Replacements in a nanobody modelled against a Knr4/Smi1-like protein

A loop glutamate, close in sequence to a tryptophan and two tyrosines, marked the binding site on the target, a Knr4/Smi1-like domain-containing protein from Mucilaginibacter. The binder was a nanobody (VHH). All structures and binding effects here were predicted, and none was an experimental finding.

Target sequence, possibly a single domain of the protein: MGDWIKEAIAFWDECEVKMKPPATAADFEKAETILSFSFPDDFKALYAVVNGFDDYEWQEYMFSFWSLNRIIEEFVESENKNIIGFCDFLIMSHVIGFKRNAVGIFNDYSTDYEPIALTFMEAIGMINSGSREIY

Starting nanobody: QLQLVESGGGLVQAGGSLRLSCTASGRTKSMGWFRQGPGKEREFVALITGLRGETYYADSVKGRFTISRDNAKNTLYLQMNSLKSEDTAVYYCAALSADRRPKDADDYWGKGTRVTVSS

Folding the sequences together gives this model.
């Protein structure tokens, strides 16, 4: 388990977040099939240890990471199929996710092509430290 | 269920000051202020964290607004100075409960208090 994953989980434990049990290979396969999207290795590495937060759980900076099932549900209900959301700021005030055919991690309110982070691991670090750019 | 009640909104002249309050019915973790201006989506204004008491502000309010809280009173404040017409909005308190899991989205928000800044 990578050091950044241990740090993320330790922070979420400090926030008293209830986290879902690890995603299985079948869980990843189902999600990738439904989404027509391949998650990067760093995302899979984290979700193989914890499958996002329990429903209605929030870390200290008011962000919630979605389980694979919730990622699917939010995608199916969304109008913009180019964003694969995995995290929201309090009550869907805005969504953070992957964008199809683009490198990086994006918020859903930006109209340009600039990612907020180049990798999922970097995004976790920014979200868990309250970086200005994620608000 | 955590209840959040905002107060302190009203009509104020540009350049003036106003202080908003939000009283929570129970213990809270992180708390924040959001606002929705006419014809706009709700936007982040300020956050104070539960563990370390760190404060964060939207660029549009930095240097003019100050978030604080009084844990003994379960009350969040927003001191708004040097108000501008673009600060006109309904201001919403948001909070995470320390003791209760919310059941739905409405559990995080107050009903809002209106601030109107006139020139």
């Amino acid at each position: 388990m990578g050091d950044w994953i241990k740090e993320a989980i330790a922070f979420w434990d400090e926030c008293e977040v209830k986290m879902k049990p690890p995603a299985t290979a079948a869980d990843f396969e189902k999600a990738e099939t439904i989404l027509s999207f391949s998650f990067p290795d760093d995302f899979k590495a984290l979700y193989a240890v914890v499958n996002g937060f329990d429903d209605y759980e929030w870390q200290e900076y008011m962000f919630s990471f979605w389980s694979l099932n919730r990622i699917i549900e939010e995608f199916v209900e969304s109008e913009n199929k180019n964003i694969i959301g995995f995290c929201d700021f309090l009550i869907m005030s805005h969504v953070i996710g992957f964008k199809r055919n683009a490198v990086g991690i994006f918020n859903d309110y930006s109209t340009d092509y600039e990612p907020i982070a180049l990798t999922f691991m970097e995004a976790i670090g920014m979200i868990n430290s309250g970086s200005r750019e994620i608000y | 269920q955590l209840q959040l009640v905002e107060s302190g909104g009203g009509l104020v002249q540009a350049g003036g000051s106003l202080r908003l309050s939000c009283t929570a019915s129970g213990r809270t973790k992180s708390m924040g202020w959001f606002r929705q201006g006419p014809g706009k989506e709700r936007e982040f204004v300020a956050l104070i964290t539960g563990l370390r008491g760190e404060t964060y502000y939207a660029d549009s309010v930095k240097g003019r607004f100050t978030i604080s809280r009084d844990n003994a009173k379960n009350t969040l404040y927003l001191q708004m100075n040097s108000l501008k017409s673009e600060d006109t909005a309904v201001y919403y308190c948001a909070a995470l409960s320390a003791d209760r899991r919310p059941k739905d989205a409405d559990d995080y928000w107050g009903k809002g208090t209106r601030v109107t800044v006139s020139s």

Residues were numbered sequentially along each chain, without an antibody numbering scheme. Each trial was built on and compared with the baseline, the best design up to that point.

Trial 1 made the binder replacements Thr49Arg and Tyr108Ile. Thr49 had rested against target Glu60 and Tyr61, while Tyr108 had met target Trp58, Leu90 and Ile91 and hydrogen-bonded to the backbone of target Tyr56. The pair was predicted to be severely damaging. No reliable binding pose emerged. Crowding at position 49 or loss of the aromatic ring at 108 could each have been responsible.

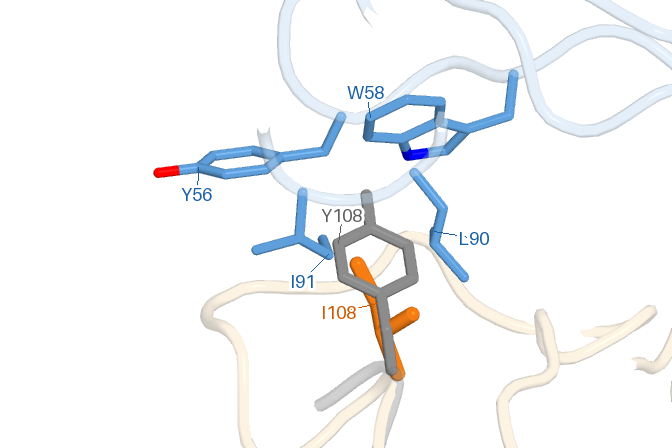
Tyr108Ile overlaid on the earlier pose, with the old side chain gray, the new one orange, and target Tyr56, Trp58, Leu90 and Ile91 blue. Here and below, any dashes link polar atoms that lie close in one sampled model; the text goes by what most predictions agree on, which may be fewer bonds.

Trial 2 combined Ser30Lys with Tyr108Glu. The serine had hydrogen-bonded to the backbone of target Glu60, and the tyrosine had covered the patch around target Trp58. Predicted affinity was far lower. The nanobody could not be placed with confidence, perhaps because a carboxylate suited that nonpolar patch poorly, or because lysine was too long for the serine's place.

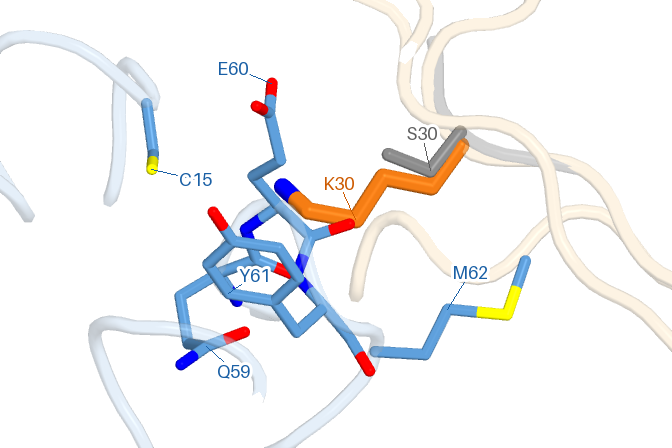
Ser30Lys superimposed on the earlier pose, near target Cys15, Glu60, Tyr61 and Met62.

Trial 3 introduced Gly50Trp and Pro102Leu, where the old residues had only grazed target Glu60 and Tyr56, respectively. The variant came out ahead in the prediction and became the baseline. Trp50 lay against target Cys15 and Glu16 and made a backbone hydrogen bond to target Glu60, while binder Lys29 gained a salt bridge to target Glu16. Leu102 stayed peripheral. The indole plausibly covered surface that glycine had left open, although its effect was not isolated.

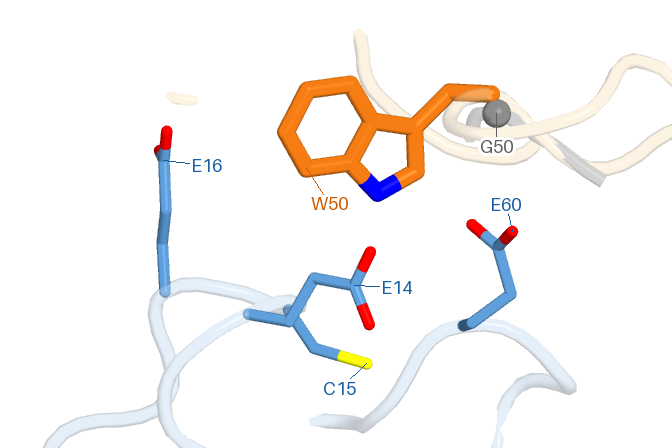
Gly50Trp with target Glu14, Cys15, Glu16 and Glu60.

In trial 4, Met31Glu and Asp104Trp replaced residues in faint contact with target Met62 and Tyr56, respectively. The change was computed to be unfavorable. Both new side chains remained just as marginal, so the contacts did not explain the loss.

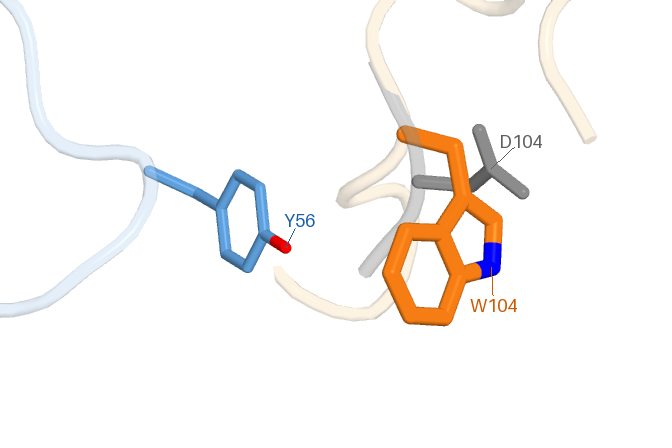
Asp104Trp beside target Tyr56.

Trial 5 paired Leu96Lys with Lys103Leu. Leu96 had sat against target Trp58 and Met62, and the backbone of Lys103 had hydrogen-bonded to target Tyr56. Predicted affinity was lower. Lys96 still met Trp58, and it formed a salt bridge with target Glu57 and a hydrogen bond to the target's Tyr56 backbone. Binder Arg100 also gained a salt bridge, to target Glu16. However, the Met62 contact and the bond from position 103 disappeared. The new polar contacts may not have repaid those losses and the cost of removing water from a charged group.

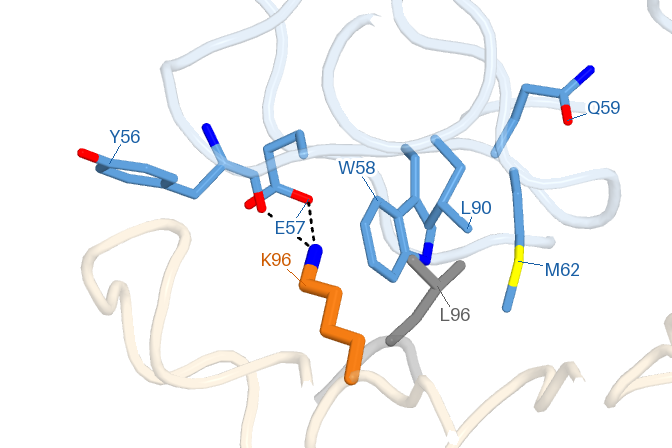
Leu96Lys among target Tyr56, Glu57, Trp58 and Met62.

Trial 6 tested Gly32Asp and Leu51Tyr. Gly32 had scarcely reached target Met62, whereas Leu51 had nestled against target Glu14, Cys15 and Glu60, bonding to the last through its backbone. This design fell far behind in the prediction. It had no dependable pose. Both replacements added bulk, which might have disturbed either the nanobody's own structure or its fit to the target.

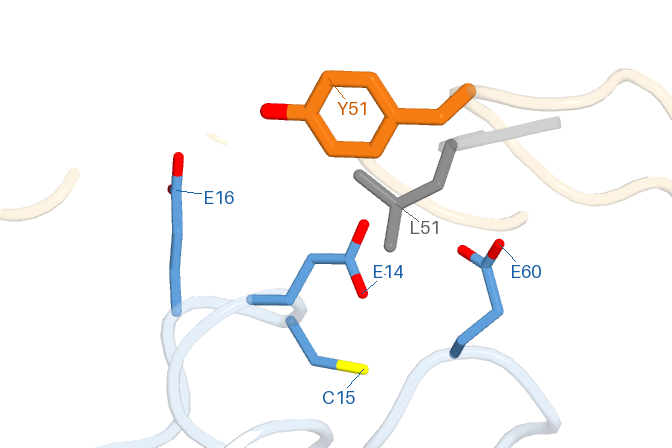
Leu51Tyr placed on the earlier pose, with target Glu14, Cys15, Glu16 and Glu60.

Trial 7 brought Lys29Glu and Leu47Tyr. Lys29 had held the salt bridge to target Glu16 and a hydrogen bond to the target's Cys15 backbone, and Leu47 had touched target Tyr61 and Met62. Together they were predicted to be damaging. Glu29 put a negative charge near Glu16, making repulsion a likely contributor. Tyr47 kept Tyr61 and hydrogen-bonded to target Tyr135 but left Met62, and binder Trp50 lost its backbone bond to target Glu60.

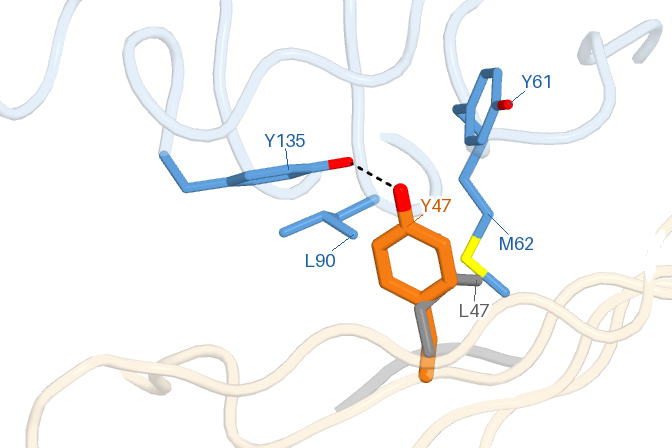
Leu47Tyr with target Tyr61, Met62, Leu90 and Tyr135.

Trial 8 made Lys29Met and Ala105Gly, changing the lysine that engaged target Cys15 and Glu16 and an alanine that brushed target Ile91. The result was computed to be strongly unfavorable. Met29 made neither of the lysine's polar contacts, and Gly105 had little contact. Binder Trp50 also parted from target Glu16, and binder Trp109 from target Ile91, suggesting that the interface had loosened in separate places.

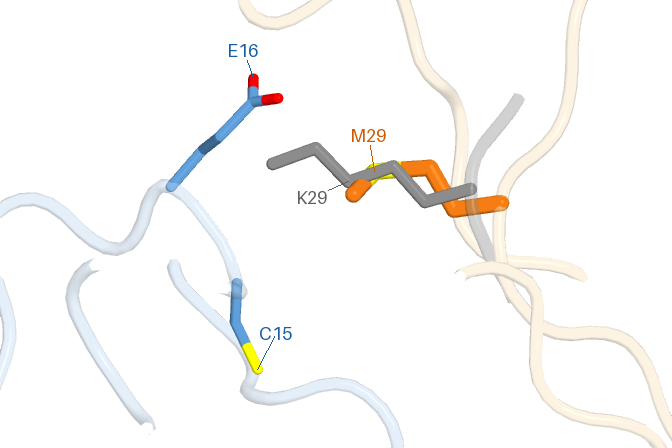
Lys29Met next to target Cys15 and Glu16.

In trial 9 the replacements were Arg27Asn and Thr49Lys. Arg27 had lacked any persistent partner, while Thr49 had lain against target Glu60 and Tyr61. Predicted affinity was much lower, and the pose was uncertain. As with arginine earlier, a long side chain at position 49 may have been too large, whatever its attraction to the glutamate.

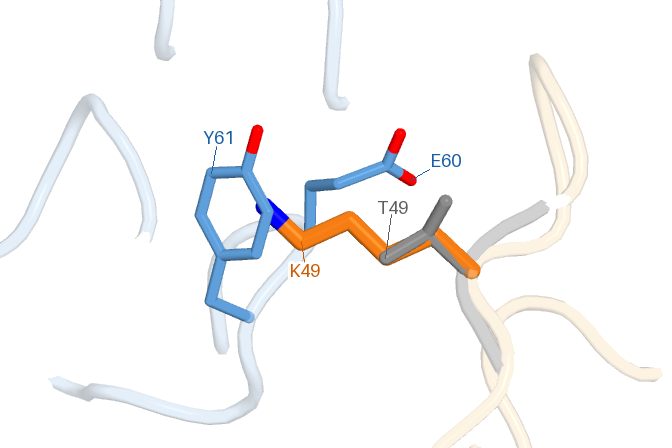
Thr49Lys overlaid on the earlier pose beside target Glu60 and Tyr61.

Trial 10 joined Lys29Leu to Lys103Val. The first lysine had bonded to target Cys15 and Glu16, and the second, through its backbone, to target Tyr56. The variant came out behind in the prediction. Leu29 found no lasting contact, Val103 only skimmed that tyrosine, and binder Trp50 slipped off target Glu16. The loss probably reflected polar contacts given up without new packing in return.

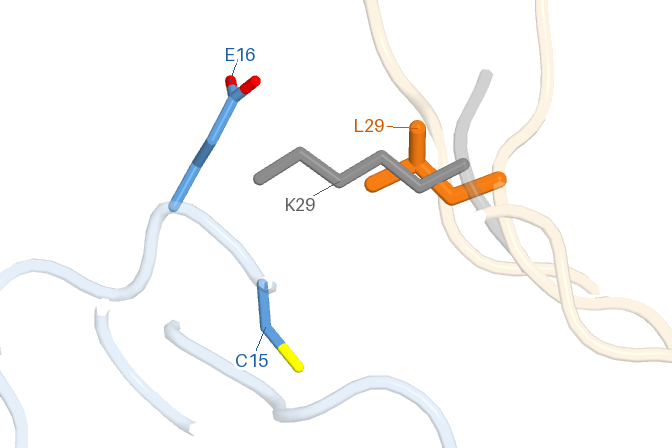
Lys29Leu with target Cys15 and Glu16.

Trial 11 applied Thr49Tyr and Tyr108Met. In this baseline Thr49 had contacted target Glu60 and Tyr61, and Tyr108 had contacted target Tyr56, Trp58 and Ile91. The combination was predicted to be highly damaging. No trustworthy pose was found. Tyrosine may have overfilled position 49, and flexible methionine may have been a poor substitute for a flat ring.

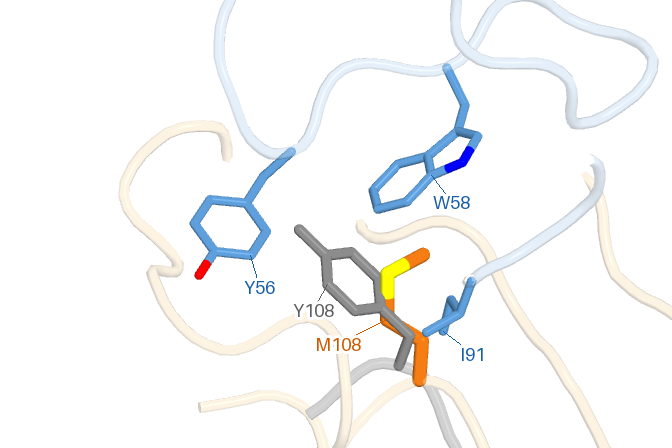
Tyr108Met with target Tyr56, Trp58 and Ile91.

Trial 12 used Gly32Asn and Tyr108Glu, altering the glycine at the fringe of target Met62 and the tyrosine on the target's Trp58 patch. Predicted affinity dropped sharply. The binding arrangement was unresolved, as it had been whenever either position changed. Limited room at 32 and a charge on nonpolar surface at 108 were both possible causes.

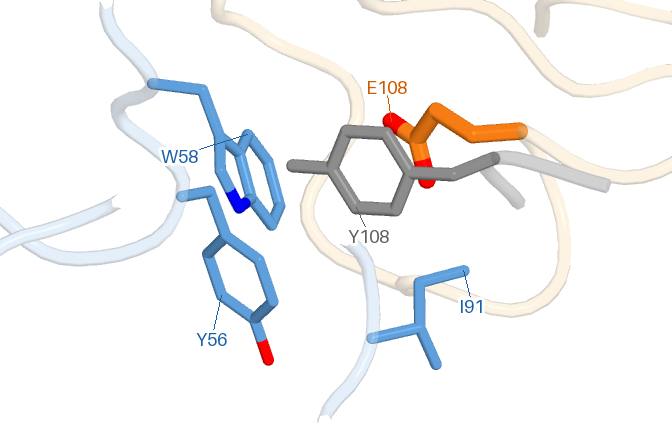
Tyr108Glu with target Tyr56, Trp58 and Ile91.

Trial 13 combined Lys29Glu, at the contact with target Cys15 and Glu16, and Thr49Leu, at the contact with target Glu60 and Tyr61. It was computed to be very unfavorable, with no credible pose. Besides possible charge repulsion at 29, the result suggested that even an uncharged, moderately larger residue fitted poorly at 49.

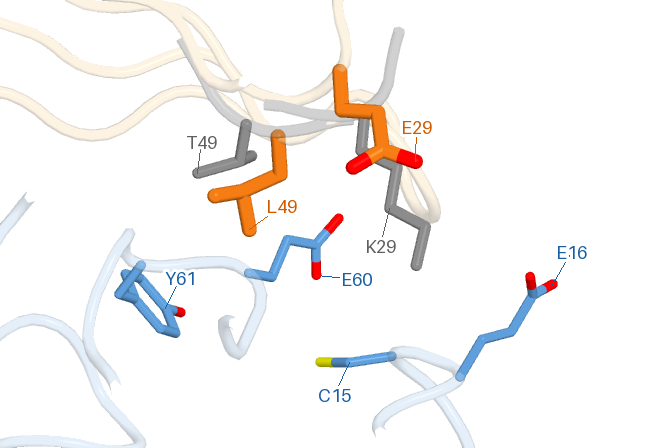
Thr49Leu and Lys29Glu with target Cys15, Glu16, Glu60 and Tyr61.

Trial 14 introduced Lys29Tyr and Thr55Trp. Lys29 had bonded to target Cys15 and Glu16, while Thr55 had just reached target Arg132. The design came out behind in the prediction. Tyr29 hydrogen-bonded to Glu16, and Trp55 had no consistent partner. A neutral hydroxyl seemed to replace only part of what the charged lysine had supplied.

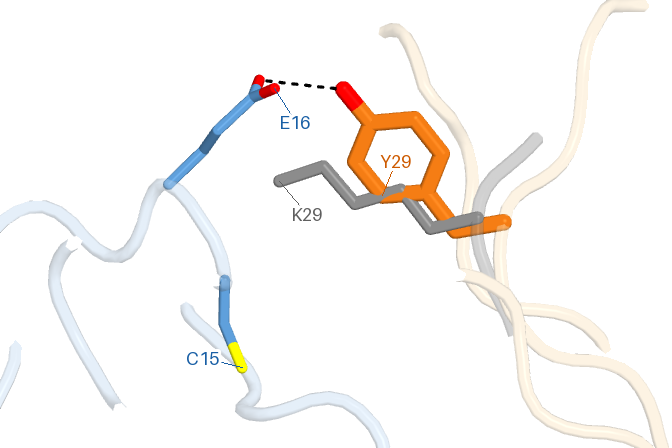
Lys29Tyr beside target Cys15 and Glu16.

Trial 15 made Ser30Leu and Leu96Ile. Ser30 had hydrogen-bonded to both the backbone and side chain of target Glu60, and Leu96 had leaned on target Trp58 and Met62. Predicted affinity was lower. Ile96 kept both partners, but Leu30 made no stable contact and, among other shifts, binder Trp50 left target Glu16. Losing the serine hydroxyl was the more evident explanation, though isoleucine's different branching could also have mattered.

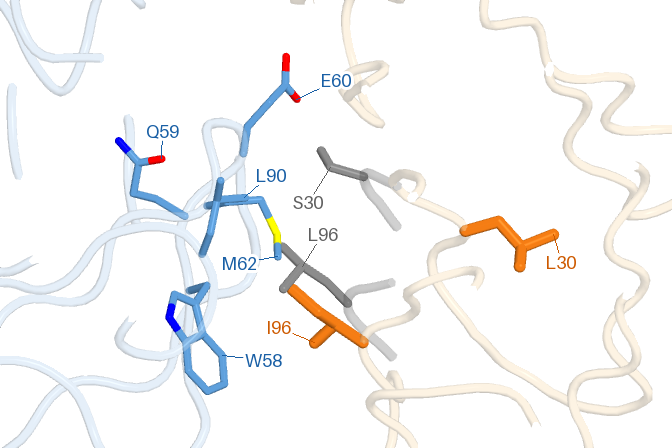
Leu96Ile and Ser30Leu with target Trp58, Glu60 and Met62.

Trial 16 paired Leu96Met with Leu102Ile. Leu96 had met target Trp58 and Met62, and Leu102 had lightly touched target Tyr56. The replacements were predicted to be advantageous, and both entered the baseline. Met96 retained the same partners, while Ile102 had no regular contact. Binder Phe44 gained target Leu90 and binder Tyr56 gained target Tyr135, as binder Phe34 and Trp109 lost target Phe89 and Leu90, respectively. Methionine's flexibility may have let the surfaces settle better, but this exchange of contacts gave no clear cause.

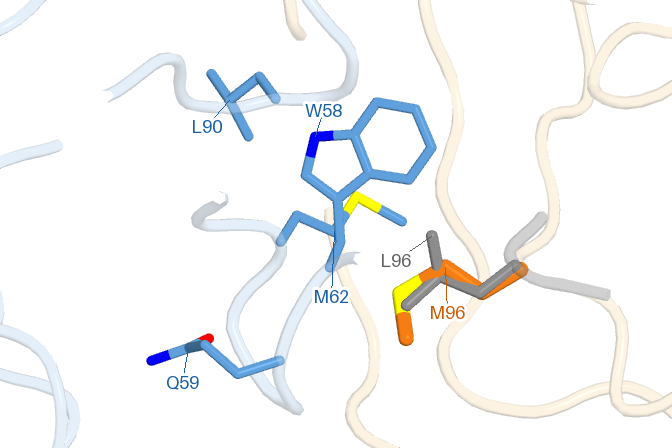
Leu96Met among target Trp58, Gln59, Met62 and Leu90.

Trial 17 tested Glu54Asp and Asp104Ser. Glu54 had lain against target Tyr61 and hydrogen-bonded to it, whereas Asp104 had made no sustained contact. The pair was computed to be favorable and was carried into the baseline. Asp54 and Ser104 only grazed target Tyr61 and Tyr56, respectively. Binder Lys29 gained a hydrogen bond to the target's Glu16 backbone, and binder Phe44 lost target Tyr135. The direct contacts did not account for the gain, though shortening one acidic side chain and removing another might have eased repulsion from this acidic site.

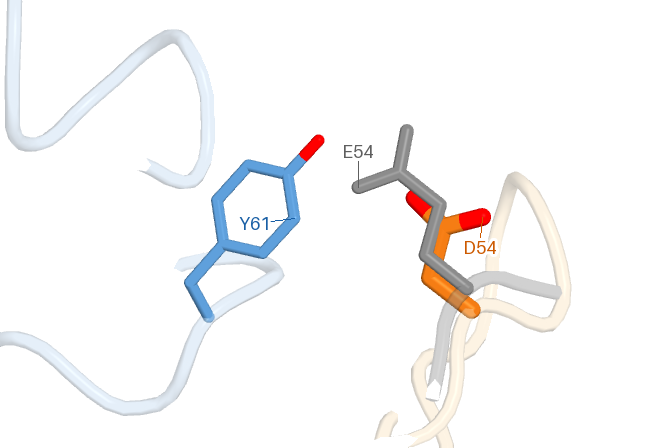
Glu54Asp beside target Tyr61.

Trial 18 made Trp50Ala and Met96Lys. Trp50 had covered target Cys15 and Glu16 and bonded through its backbone to target Glu60, and Met96 had rested on target Trp58. Predicted affinity was far lower, so the baseline stood. Ala50 kept only the backbone bond, and binder Arg52 lost its own backbone bond to Glu60. Lys96 stayed on Trp58 and again formed a salt bridge with target Glu57, which apparently could not offset the missing indole and a charge placed beside nonpolar surface.

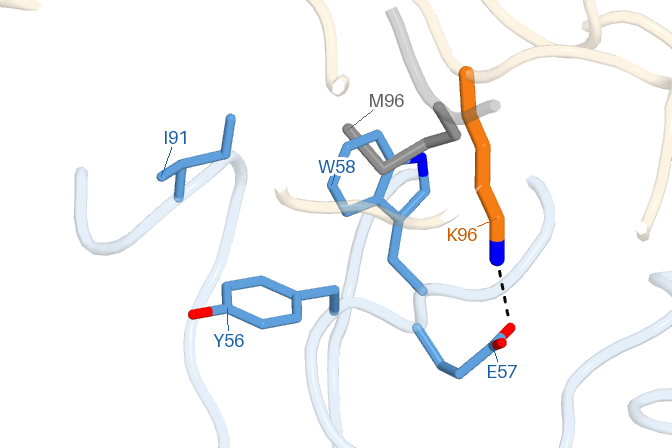
Met96Lys with target Tyr56, Glu57, Trp58 and Ile91.

The best design was the one from trial 17, which came out far ahead of the starting nanobody in the prediction and had a confidently modelled interface. Relative to the start, it carried Gly50Trp, Glu54Asp, Leu96Met, Pro102Ile and Asp104Ser.

Final nanobody: QLQLVESGGGLVQAGGSLRLSCTASGRTKSMGWFRQGPGKEREFVALITWLRGDTYYADSVKGRFTISRDNAKNTLYLQMNSLKSEDTAVYYCAAMSADRRIKSADDYWGKGTRVTVSS

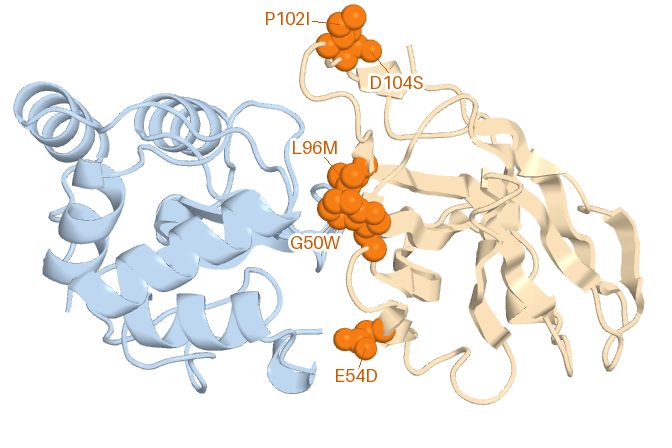
The whole final complex, with the target pale blue, the binder pale orange and the side chains that differ from the start as orange spheres.

Because every trial changed two residues, preferences at single positions remained inferences. The predictions favored a binder that surrounded target Glu60 with hydrogen bonds, from the small hydroxyl side chains of Ser30 and Thr49 and the backbone of binder residues 50 to 52. Beside target Cys15 and Glu16, they favored lysine at 29, a large aromatic residue at 50 and leucine at 51. The target's Trp58 patch was best matched by tyrosine at 108 and a nonpolar residue such as methionine at 96, while binder Leu47 and Tyr56 covered target Tyr61 and Tyr135. At the rim, the shorter acid at 54 and neutral serine at 104 were favored together. The predictions went against designs that enlarged binder positions 30, 32 or 49, replaced Lys29 or Tyr108, or put lysine at 96, even when that added a salt bridge.